Client: The target is a bacterial DUF3572 domain-containing protein: MDKEIAETRALEILTWLLSEDDLIQVFMGTTGASRDDIRSNALNHNFLISILDFVLMDDSWVLSCSKFIDTDPSQIKMIRLSLDGGEEVNWT

The starting antibody Fv is: VH: QITLKESGPTLVKPTQTLTLTCSFSGFSLFSDGTSDGWIRQPPGKALEWLALITYDIPLPHTTSLKTRLTISKDTSKNQVVLTMTNMDPVDTATYYCARLDIKNKRMRNGPDIWGQGTTVTVSS VL: ELVLTQPPSVSAAPGQKVTISCSGSSSDVGFSYVSWYQQLPGTAPKLLIYDANKRPSGIPDRFSGSKSGTSATLGITGLQTGDEADYYCGTKNPSTIFLVFGGGTELTVL

Computed backbone of the complex, before any changes:
């Protein structure tokens, strides 16, 4: 997945997370991030990685966010890996 | 009843920066719960997404336009603002602001409310 | 890159039925989520159909949507001269963040 596409998909996942009233509170509690921190860092590459790492902790969250962004659930991990390396990920 | 209205210059010279404002009536951006954005339509051509913003978080659409576009919300004024740098005659279009309802927990739906549009001409 | 193909134009007489097709450029497009928009001359686009076959409040039931495979169809029955417009399909591309729109279909009521 192209890195710029992966960054944009990660922003869609952040949009989903913000729409999940209970889960956004869990994210903020787990990371210590405030809503202002999220707003200030939304385009920060490492912050987007932290969003993906949080969502990948639970299969039900992966399923819910994949429905929100209309993608196969396996693509959530693909987005995460594409953010990390700057190296294009190749699957068979 | 929710309405959106675009405002800004209708004539821009090449290389100038375009700033367009979308004003919302009948809905408070301070109350949250929507994605708001901009779509353009060049004369005789298809509609093209430019950018979305949700909770002050921008989602620019294309790689080439990403460096030229800034989208922001001003909840105190109930406005969404688009800035597009380095305008070129190919950017001549009608520009629409739009609202997406994300209450159904899906981003797949298109805009449910559009503004009337503002025509911007970029003269060579 | 996903491309949605629509016929450039269709025409029919008042009272008749017309259909407008929307075809994906590949088999990877799910049209369960296709939207249809009506754009009357000089006006903003208006949502007619969402989720392939659902109508927003205020859209008459003579507008209908259906899907099959990589194709979606807008149907308009009881055609009226006020239906002369451009009609666009849109769907979310699985590999990008936003809707992709079809090129549009000009409906003429003769």
């Amino acid at each position: 997945m192209d890195k710029e596409i992966a960054e944009t998909r990660a922003l869609e996942i952040l949009t989903w997370l913000l729409s999940e009233d209970d889960l956004i509170q869990v994210f903020m509690g787990t990371t210590g991030a405030s809503r202002d921190d999220i707003r200030s860092n939304a385009l920060n590459h490492n912050f987007l990685i932290s969003i993906l790492d949080f969502v990948l902790m639970d299969d039900s969250w992966v399923l819910s966010c994949s429905k929100f962004i209309d993608t196969d659930p396996s693509q959530i991990k693909m987005i995460r890996l594409s953010l990390d390396g700057g190296e294009e990920v190749n699957w068979t | 009843q929710i309405t959106l209205k675009e405002s800004g210059p209708t004539l821009v010279k090449p290389t100038q920066t375009l700033t367009l404002t979308c004003s919302f009536s009948g809905f408070s951006l301070f109350s949250d719960g929507t994605s708001d954005g901009w779509i353009r339509q060049p004369p005789g051509k298809a509609l093209e997404w430019l950018a979305l913003i949700t909770y002050d978080i921008p989602l620019p659409h294309t790689t080439s336009l990403k460096t030229r576009l800034t989208i922001s919300k001003d909840t105190s004024k109930n406005q969404v603002v688009l800035t597009m740098t380095n305008m070129d005659p190919v950017d001549t279009a009608t520009y629409y602001c739009a609202r997406l309802d994300i209450k159904n927990k899906r981003m797949r739906n298109g805009p449910d409310i559009w503004g009337q549009g503002t025509t911007v001409t970029v003269s060579s | 890159e996903l491309v949605l193909t629509q016929p450039p134009s269709v025409s029919a007489a008042p009272g008749q039925k017309v259909t407008i097709s929307c075809s994906g450029s590949s088999s990877d497009v799910g049209f369960s989520y296709v939207s249809w928009y009506q754009q009357l001359p000089g006006t903003a686009p208006k949502l007619l159909i969402y989720d392939a076959n659902k109508r927003p409040s205020g859209i008459p039931d003579r507008f209908s949507g259906s899907k099959s495979g990589t194709s979606a169809t807008l149907g308009i029955t009881g055609l009226q001269t006020g239906d002369e417009a451009d009609y666009y399909c849109g769907t979310k591309n699985p590999s990008t963040i936003f809707l992709v729109f079809g090129g549009g279909t000009e409906l003429t009521v003769l």

Consultant: All structures and effects discussed here are computed, and none is measured by experiment.

Client: What would you expect from L:N93G/L:S95T, numbering each chain sequentially?

Consultant: Expect stronger binding, probably. Both lie in CDR-L3; I use L: and H: for the binder's light and heavy chains and leave target residues unprefixed. L:Ser95 only grazes Ile5, whereas L:Thr95 rests against Glu4 and hydrogen-bonds to Thr8 through its backbone. Position L:93 makes no lasting contact either way, though glycine may help the loop settle. Heavy-chain contacts shift too, and neither mutation can take sole credit. This variant becomes the parent.

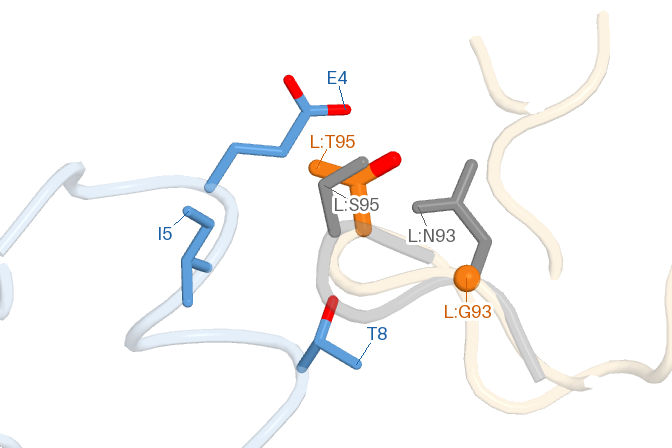
L:S95T/L:N93G near Glu4, Ile5 and Thr8, with old side chains gray, new ones orange and target residues blue. The close-ups each come from a single predicted structure, whose polar contacts are dashed; only those that persist from model to model count as bonds in the text.

Client: Does H:D56N/H:R106I/H:R108E compromise binding relative to the parent?

Consultant: Yes, predicted binding falls sharply, and no reliable bound structure emerges. In the parent, H:Asp56 of CDR-H2 forms salt bridges with Arg35 and Arg39, which neutral asparagine cannot do. The two CDR-H3 arginines only skim Phe68 to Asp70, so losing the aspartate's charge is a plausible cause, though not an isolated one.

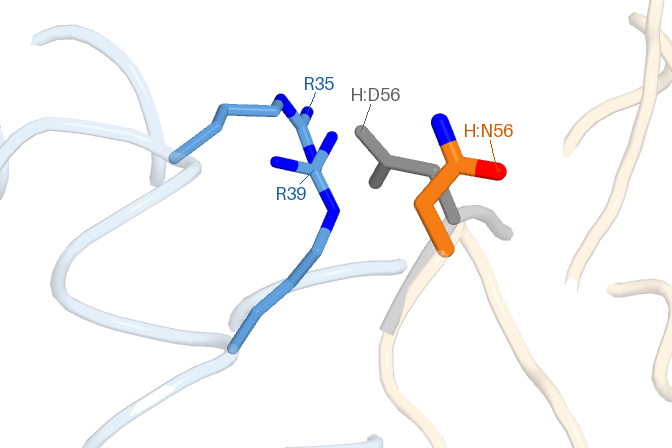
H:D56N overlaid on the parent's pose, beside Arg35 and Arg39.

Client: Can you tell me how binding shifts, if at all, with H:R108Y/L:Y33W?

Consultant: It is predicted to stay about level. H:Tyr108 lies against Glu12, where arginine had only brushed Ile69 and Asp70. In CDR-L1, L:Trp33 hydrogen-bonds to Asp70 as tyrosine did, and its larger ring also reaches Ile69. The added contacts bring no evident benefit, so the parent stays.

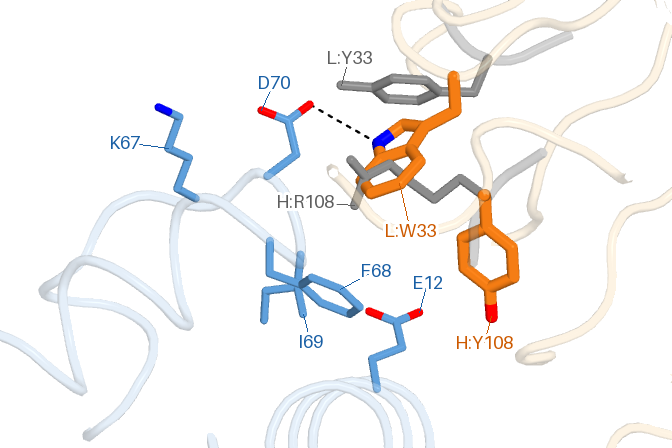
L:Y33W/H:R108Y with Glu12, Phe68, Ile69 and Asp70.

Client: What should I expect from H:I57D/H:K105G/L:P94I?

Consultant: Expect much weaker binding, with no dependable model of the complex. The parent's H:Ile57 nestles among Leu18, Ile38 and Arg39, and burying a short, charged aspartate there is probably costly. The variant also gives up H:Lys105, which pairs with Glu20 and leans on Phe68, and L:Pro94, which sits against Ile5, so the blame may be shared.

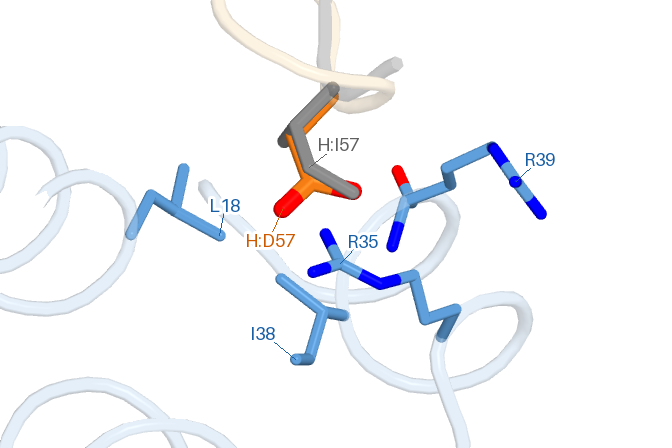
H:I57D overlaid on the parent's pose, among Leu18, Arg35, Ile38 and Arg39.

Client: Does H:Y55I/H:P58S/H:L59A compromise binding?

Consultant: Yes, severely, according to the prediction. In CDR-H2, H:Tyr55 covers Leu18 and Ser19, but isoleucine makes only glancing contacts. H:Ser58 loses proline's hold on Arg39, and H:Ala59 loses leucine's light touch on Leu14 and Thr15. The unchanged H:Asp56 and H:Ile57 also let go of Arg35 and Leu18 respectively, suggesting that this loop works as a unit.

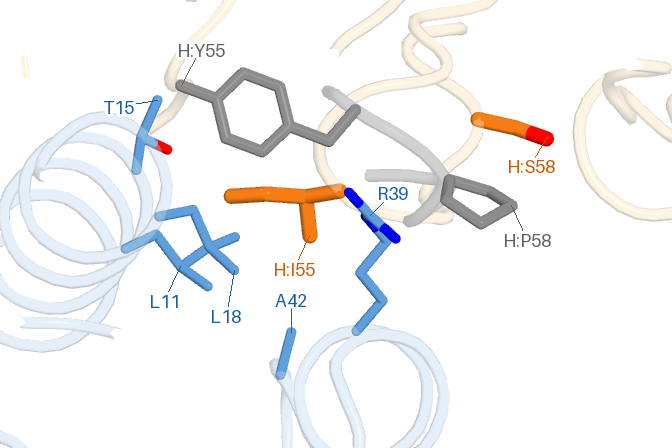
H:Y55I/H:P58S near Thr15, Leu18 and Arg39.

Client: How does binding shift, if at all, with H:L59S/H:P60E?

Consultant: It shifts downward in the model. H:Pro60 fits against Leu11 and the loop residues Ala42 and Leu43, a nonpolar patch that probably suits glutamate poorly. Neither new residue keeps a stable contact, and H:Ile57 moves off Ile38 and Arg39 onto Leu14.

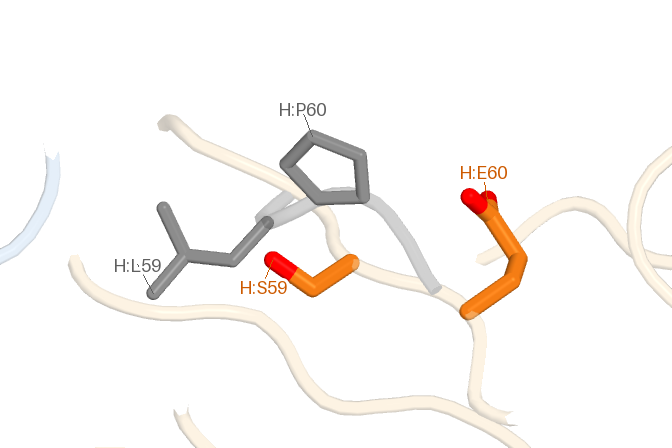
H:P60E/H:L59S, with no target residue close enough to draw.

Client: What would you expect if H:I57F/H:P60L/L:T95D were applied?

Consultant: Expect far weaker binding. The variant cannot be placed confidently on the target, so I can only reason from the parent. Phenylalanine may be too bulky for the site of H:Ile57, leucine lacks the backbone constraint of H:Pro60, and L:Asp95 would bring a negative charge beside Glu4. Any of these could contribute.

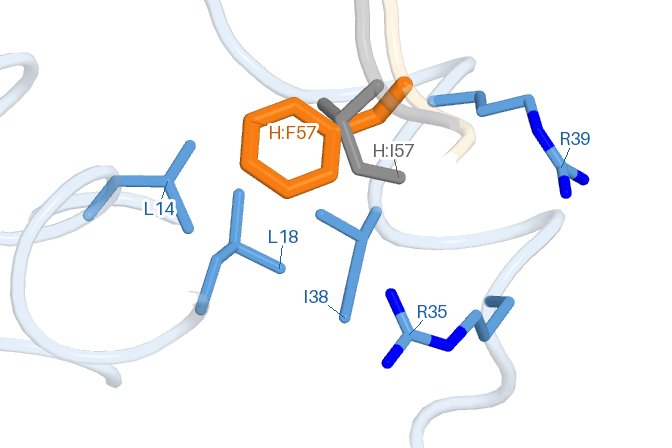
H:I57F overlaid on the parent's pose, near Leu14, Leu18, Ile38 and Arg39.

Client: Is binding compromised by H:L59V/H:M107K/H:R108W?

Consultant: Yes, it is predicted to weaken. H:Met107 lies across Thr15 and Phe68, whereas lysine merely grazes Phe68 and Asp70, perhaps because its charge resists burial. H:Trp108 does reach Phe68, and H:Val59 remains marginal. Despite some new light-chain packing, H:Asp56 loses its salt bridge to Arg35 and its backbone hydrogen bond to Arg39.

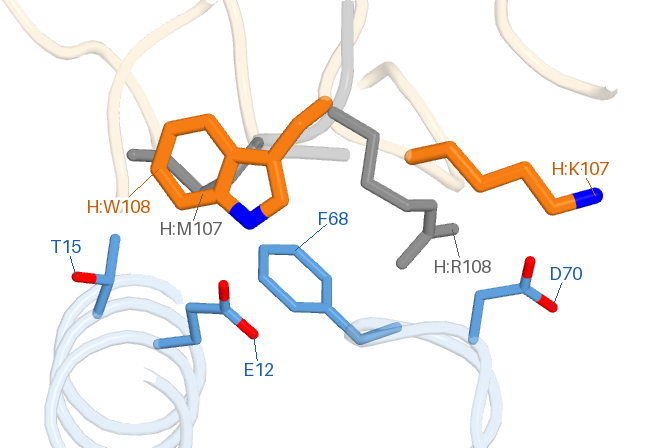
H:M107K/H:R108W with Glu12, Thr15, Phe68 and Asp70.

Client: Could you tell me whether binding shifts with H:I57E/H:P60Y/H:M107W?

Consultant: It shifts steeply downward in the prediction, leaving no trustworthy pose. Three packing residues change together: H:Ile57 gains a charge beside Leu18 and Ile38, while large rings replace H:Pro60 at Leu11 and H:Met107 at Phe68. Buried charge and crowding are both plausible, but cannot be separated here.

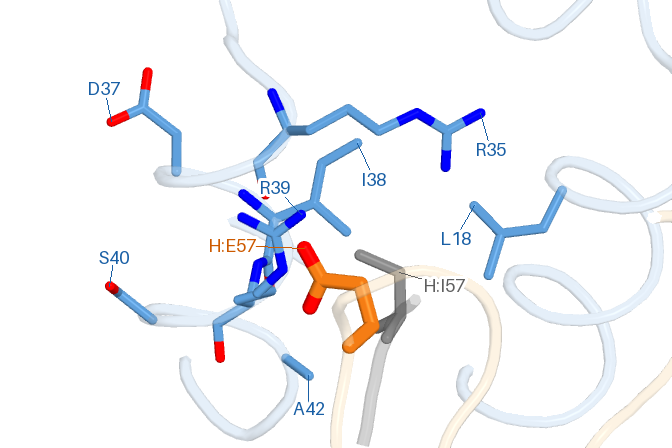
H:I57E overlaid on the parent's pose, near Leu18, Arg35, Ile38 and Arg39.

Client: What would you expect of H:T54N/H:K105I/H:M107N?

Consultant: Expect weaker binding, likely. H:Asn54 skims Thr15 and Leu18 much as threonine does. The clearer changes are in CDR-H3, where H:Ile105 loses lysine's contacts with Glu20 and Phe68, and H:Asn107 hardly reaches Thr15. Asparagine is probably too short and polar to stand in for methionine.

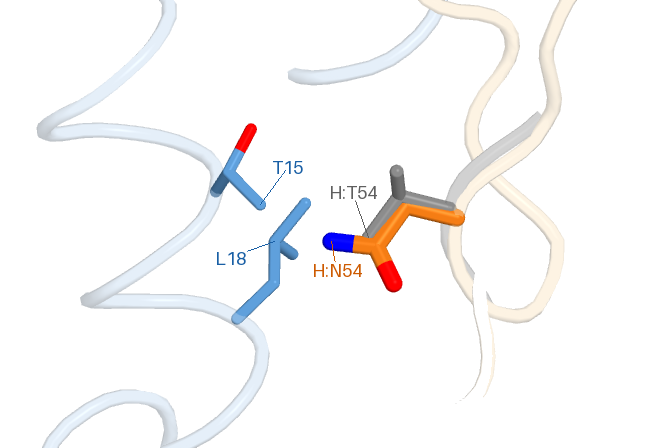
H:T54N beside Thr15 and Leu18.

Client: Does H:Y55M/H:I57E/H:P60L compromise binding?

Consultant: Yes, the computed loss is large. H:Glu57 still meets Leu18 and even pairs with Arg35, but H:Asp56 loses its own bridge to that arginine, and isoleucine's packing against Ile38 and Arg39 is gone. H:Met55 makes only faint contacts in place of tyrosine's, and H:Leu60 leaves proline's patch. A relocated salt bridge apparently cannot repay so much lost packing.

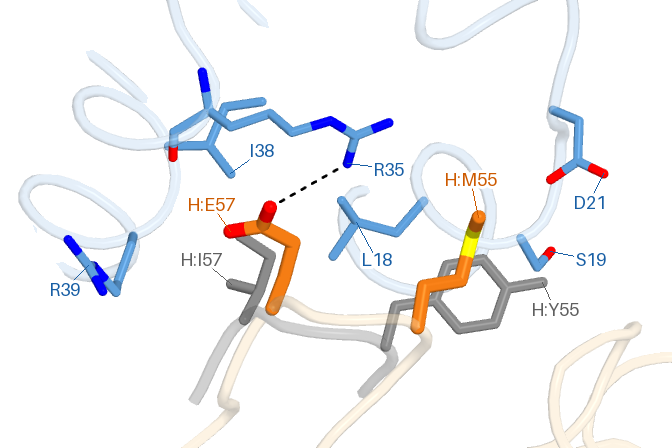
H:I57E/H:Y55M with Leu18, Asp21, Arg35 and Arg39.

Client: Which way does binding move, if at all, with H:P58S/H:K105G/H:M107R?

Consultant: Predicted binding moves down. H:Ser58 gives up proline's contact with Arg39, and nearby H:Pro60 slips off Leu11. H:Gly105 cannot pair with Glu20, while H:Arg107 keeps methionine's contact with Phe68 but not with Thr15. Both heavy-chain loops may therefore be less well seated.

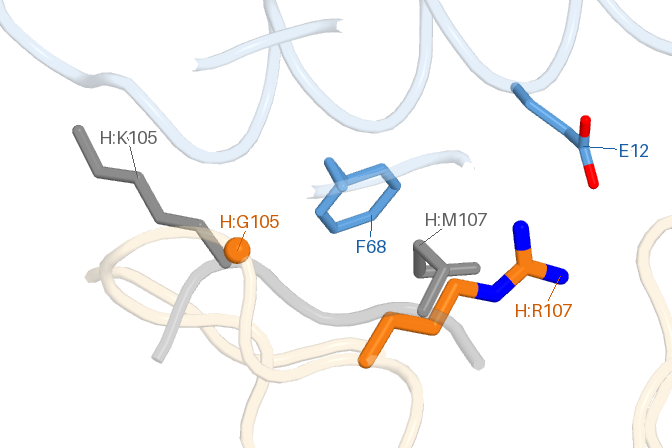
H:M107R/H:K105G near Glu12 and Phe68.

Client: What would you expect with H:I102P/H:K105G/H:M107F?

Consultant: Expect stronger binding, probably. H:Phe107 spans Thr15 and Phe68 as methionine did, consistent with a preference for nonpolar side chains there. H:Pro102 just reaches Phe68, where isoleucine had no stable contact, and H:Tyr55 gains a hydrogen bond to Gln25 and packing against Arg35. H:Gly105 drops the Glu20 salt bridge, which appears dispensable in this combination. All three mutations pass into the new parent.

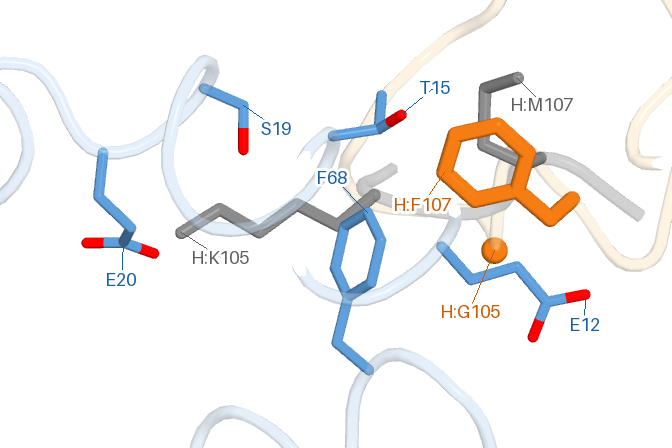
H:M107F/H:K105G with Thr15, Glu20 and Phe68.

Client: Does L:P94I/L:T96S/L:I97K compromise binding relative to that parent?

Consultant: Yes, it is predicted to be much weaker, with no convincing bound arrangement. In the parent, L:Pro94 rests on Ile5, L:Thr96 brushes Thr8, and L:Ile97 lightly meets Thr8, Leu11 and Glu12. Such modest contacts do not readily explain so large a drop, though removing proline and adding a charge might reshape CDR-L3.

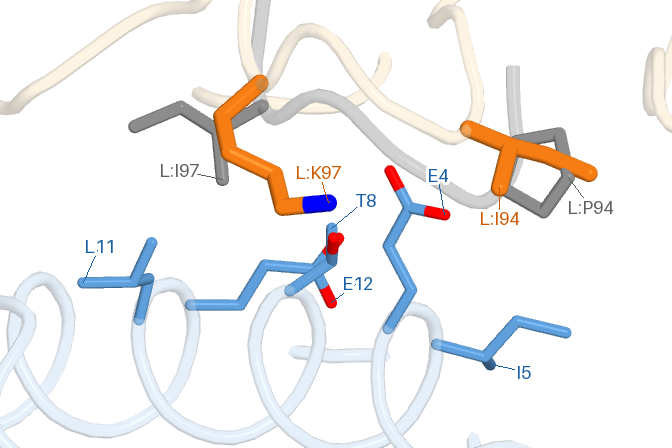
L:I97K/L:P94I overlaid on the parent's pose, along Ile5, Thr8, Leu11 and Glu12.

Client: How does binding shift, if at all, with H:P102Y/H:F107M/L:T96S?

Consultant: It shifts upward in the model. H:Tyr102 lies against Thr15, Ser19 and Phe68, plausibly filling space that proline left open. The restored H:Met107 keeps Thr15 and Phe68, adding Glu12 and a backbone-to-backbone hydrogen bond with Phe68. L:Ser96 grazes Thr8 as before, and H:Asp32 in CDR-H1 hydrogen-bonds to the backbone of Asp21 despite their like charges. The tyrosine is an appealing explanation, but its effect is not isolated. This becomes the parent.

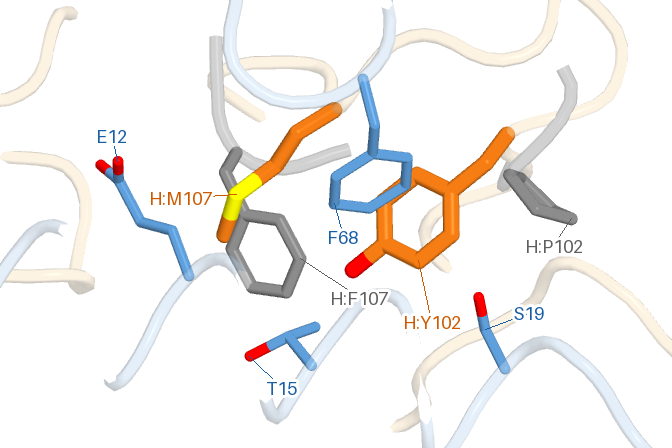
H:F107M/H:P102Y with Glu12, Thr15, Ser19 and Phe68.

Client: What would you expect from H:Y55F/H:L59F/L:T95S?

Consultant: Expect far weaker binding, likely. Lacking tyrosine's hydroxyl, H:Phe55 still leans on Arg35 but loses the hydrogen bonds to Gln25 and Arg35, along with packing against Leu18 and Ile24. H:Phe59 meets Leu11 and Leu14 instead of Thr15, which may displace CDR-H2. L:Ser95 keeps the backbone bond to Thr8 but loses Glu4. The parent stays.

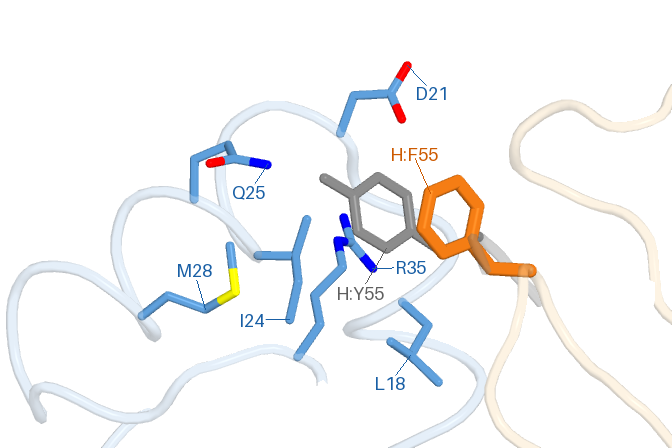
H:Y55F among Leu18, Ile24, Gln25 and Arg35.

Client: Which design comes out best overall?

Consultant: The one carrying H:I102Y/H:K105G/L:N93G/L:S95T/L:T96S relative to the start, with far stronger predicted binding. Its sequence is: VH: QITLKESGPTLVKPTQTLTLTCSFSGFSLFSDGTSDGWIRQPPGKALEWLALITYDIPLPHTTSLKTRLTISKDTSKNQVVLTMTNMDPVDTATYYCARLDYKNGRMRNGPDIWGQGTTVTVSS VL: ELVLTQPPSVSAAPGQKVTISCSGSSSDVGFSYVSWYQQLPGTAPKLLIYDANKRPSGIPDRFSGSKSGTSATLGITGLQTGDEADYYCGTKGPTSIFLVFGGGTELTVL

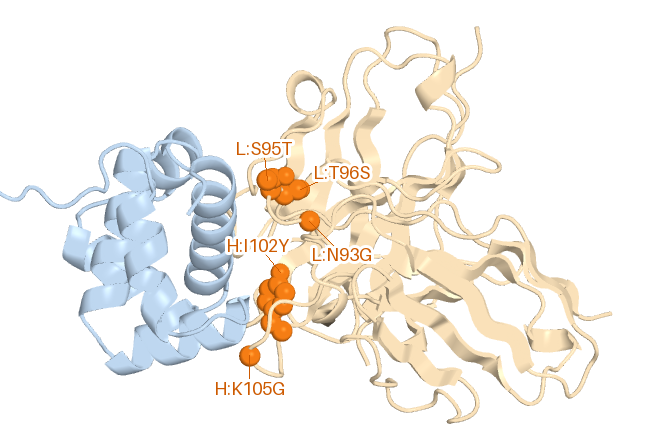
The whole final complex, with the target pale blue, the binder pale orange and side chains that differ from the start as orange spheres.

Client: What does this target want from a binder?

Consultant: The predictions favor an intact CDR-H2. That means tyrosine at H:55 for both packing and hydrogen bonds, aspartate at H:56 for Arg35 and Arg39, isoleucine at H:57 against Leu18 and Ile38, and prolines at H:58 and H:60, the latter on the Leu11, Ala42 and Leu43 patch.

Around Thr15 and Phe68, they favor tyrosine at H:102 and a nonpolar methionine or phenylalanine at H:107, while glycine suffices at H:105. On the light chain, they favor L:Pro94 and L:Thr95 along the helix bearing Glu4, Ile5 and Thr8, with an aromatic hydrogen-bond donor at L:33 for Asp70.

They disfavor variants that neutralize H:Asp56, put an acid or a bulky ring at H:57, replace H:Tyr55 or the contacting prolines, or make H:107 strongly polar or charged. Because every variant combines mutations, each of these preferences remains an inference.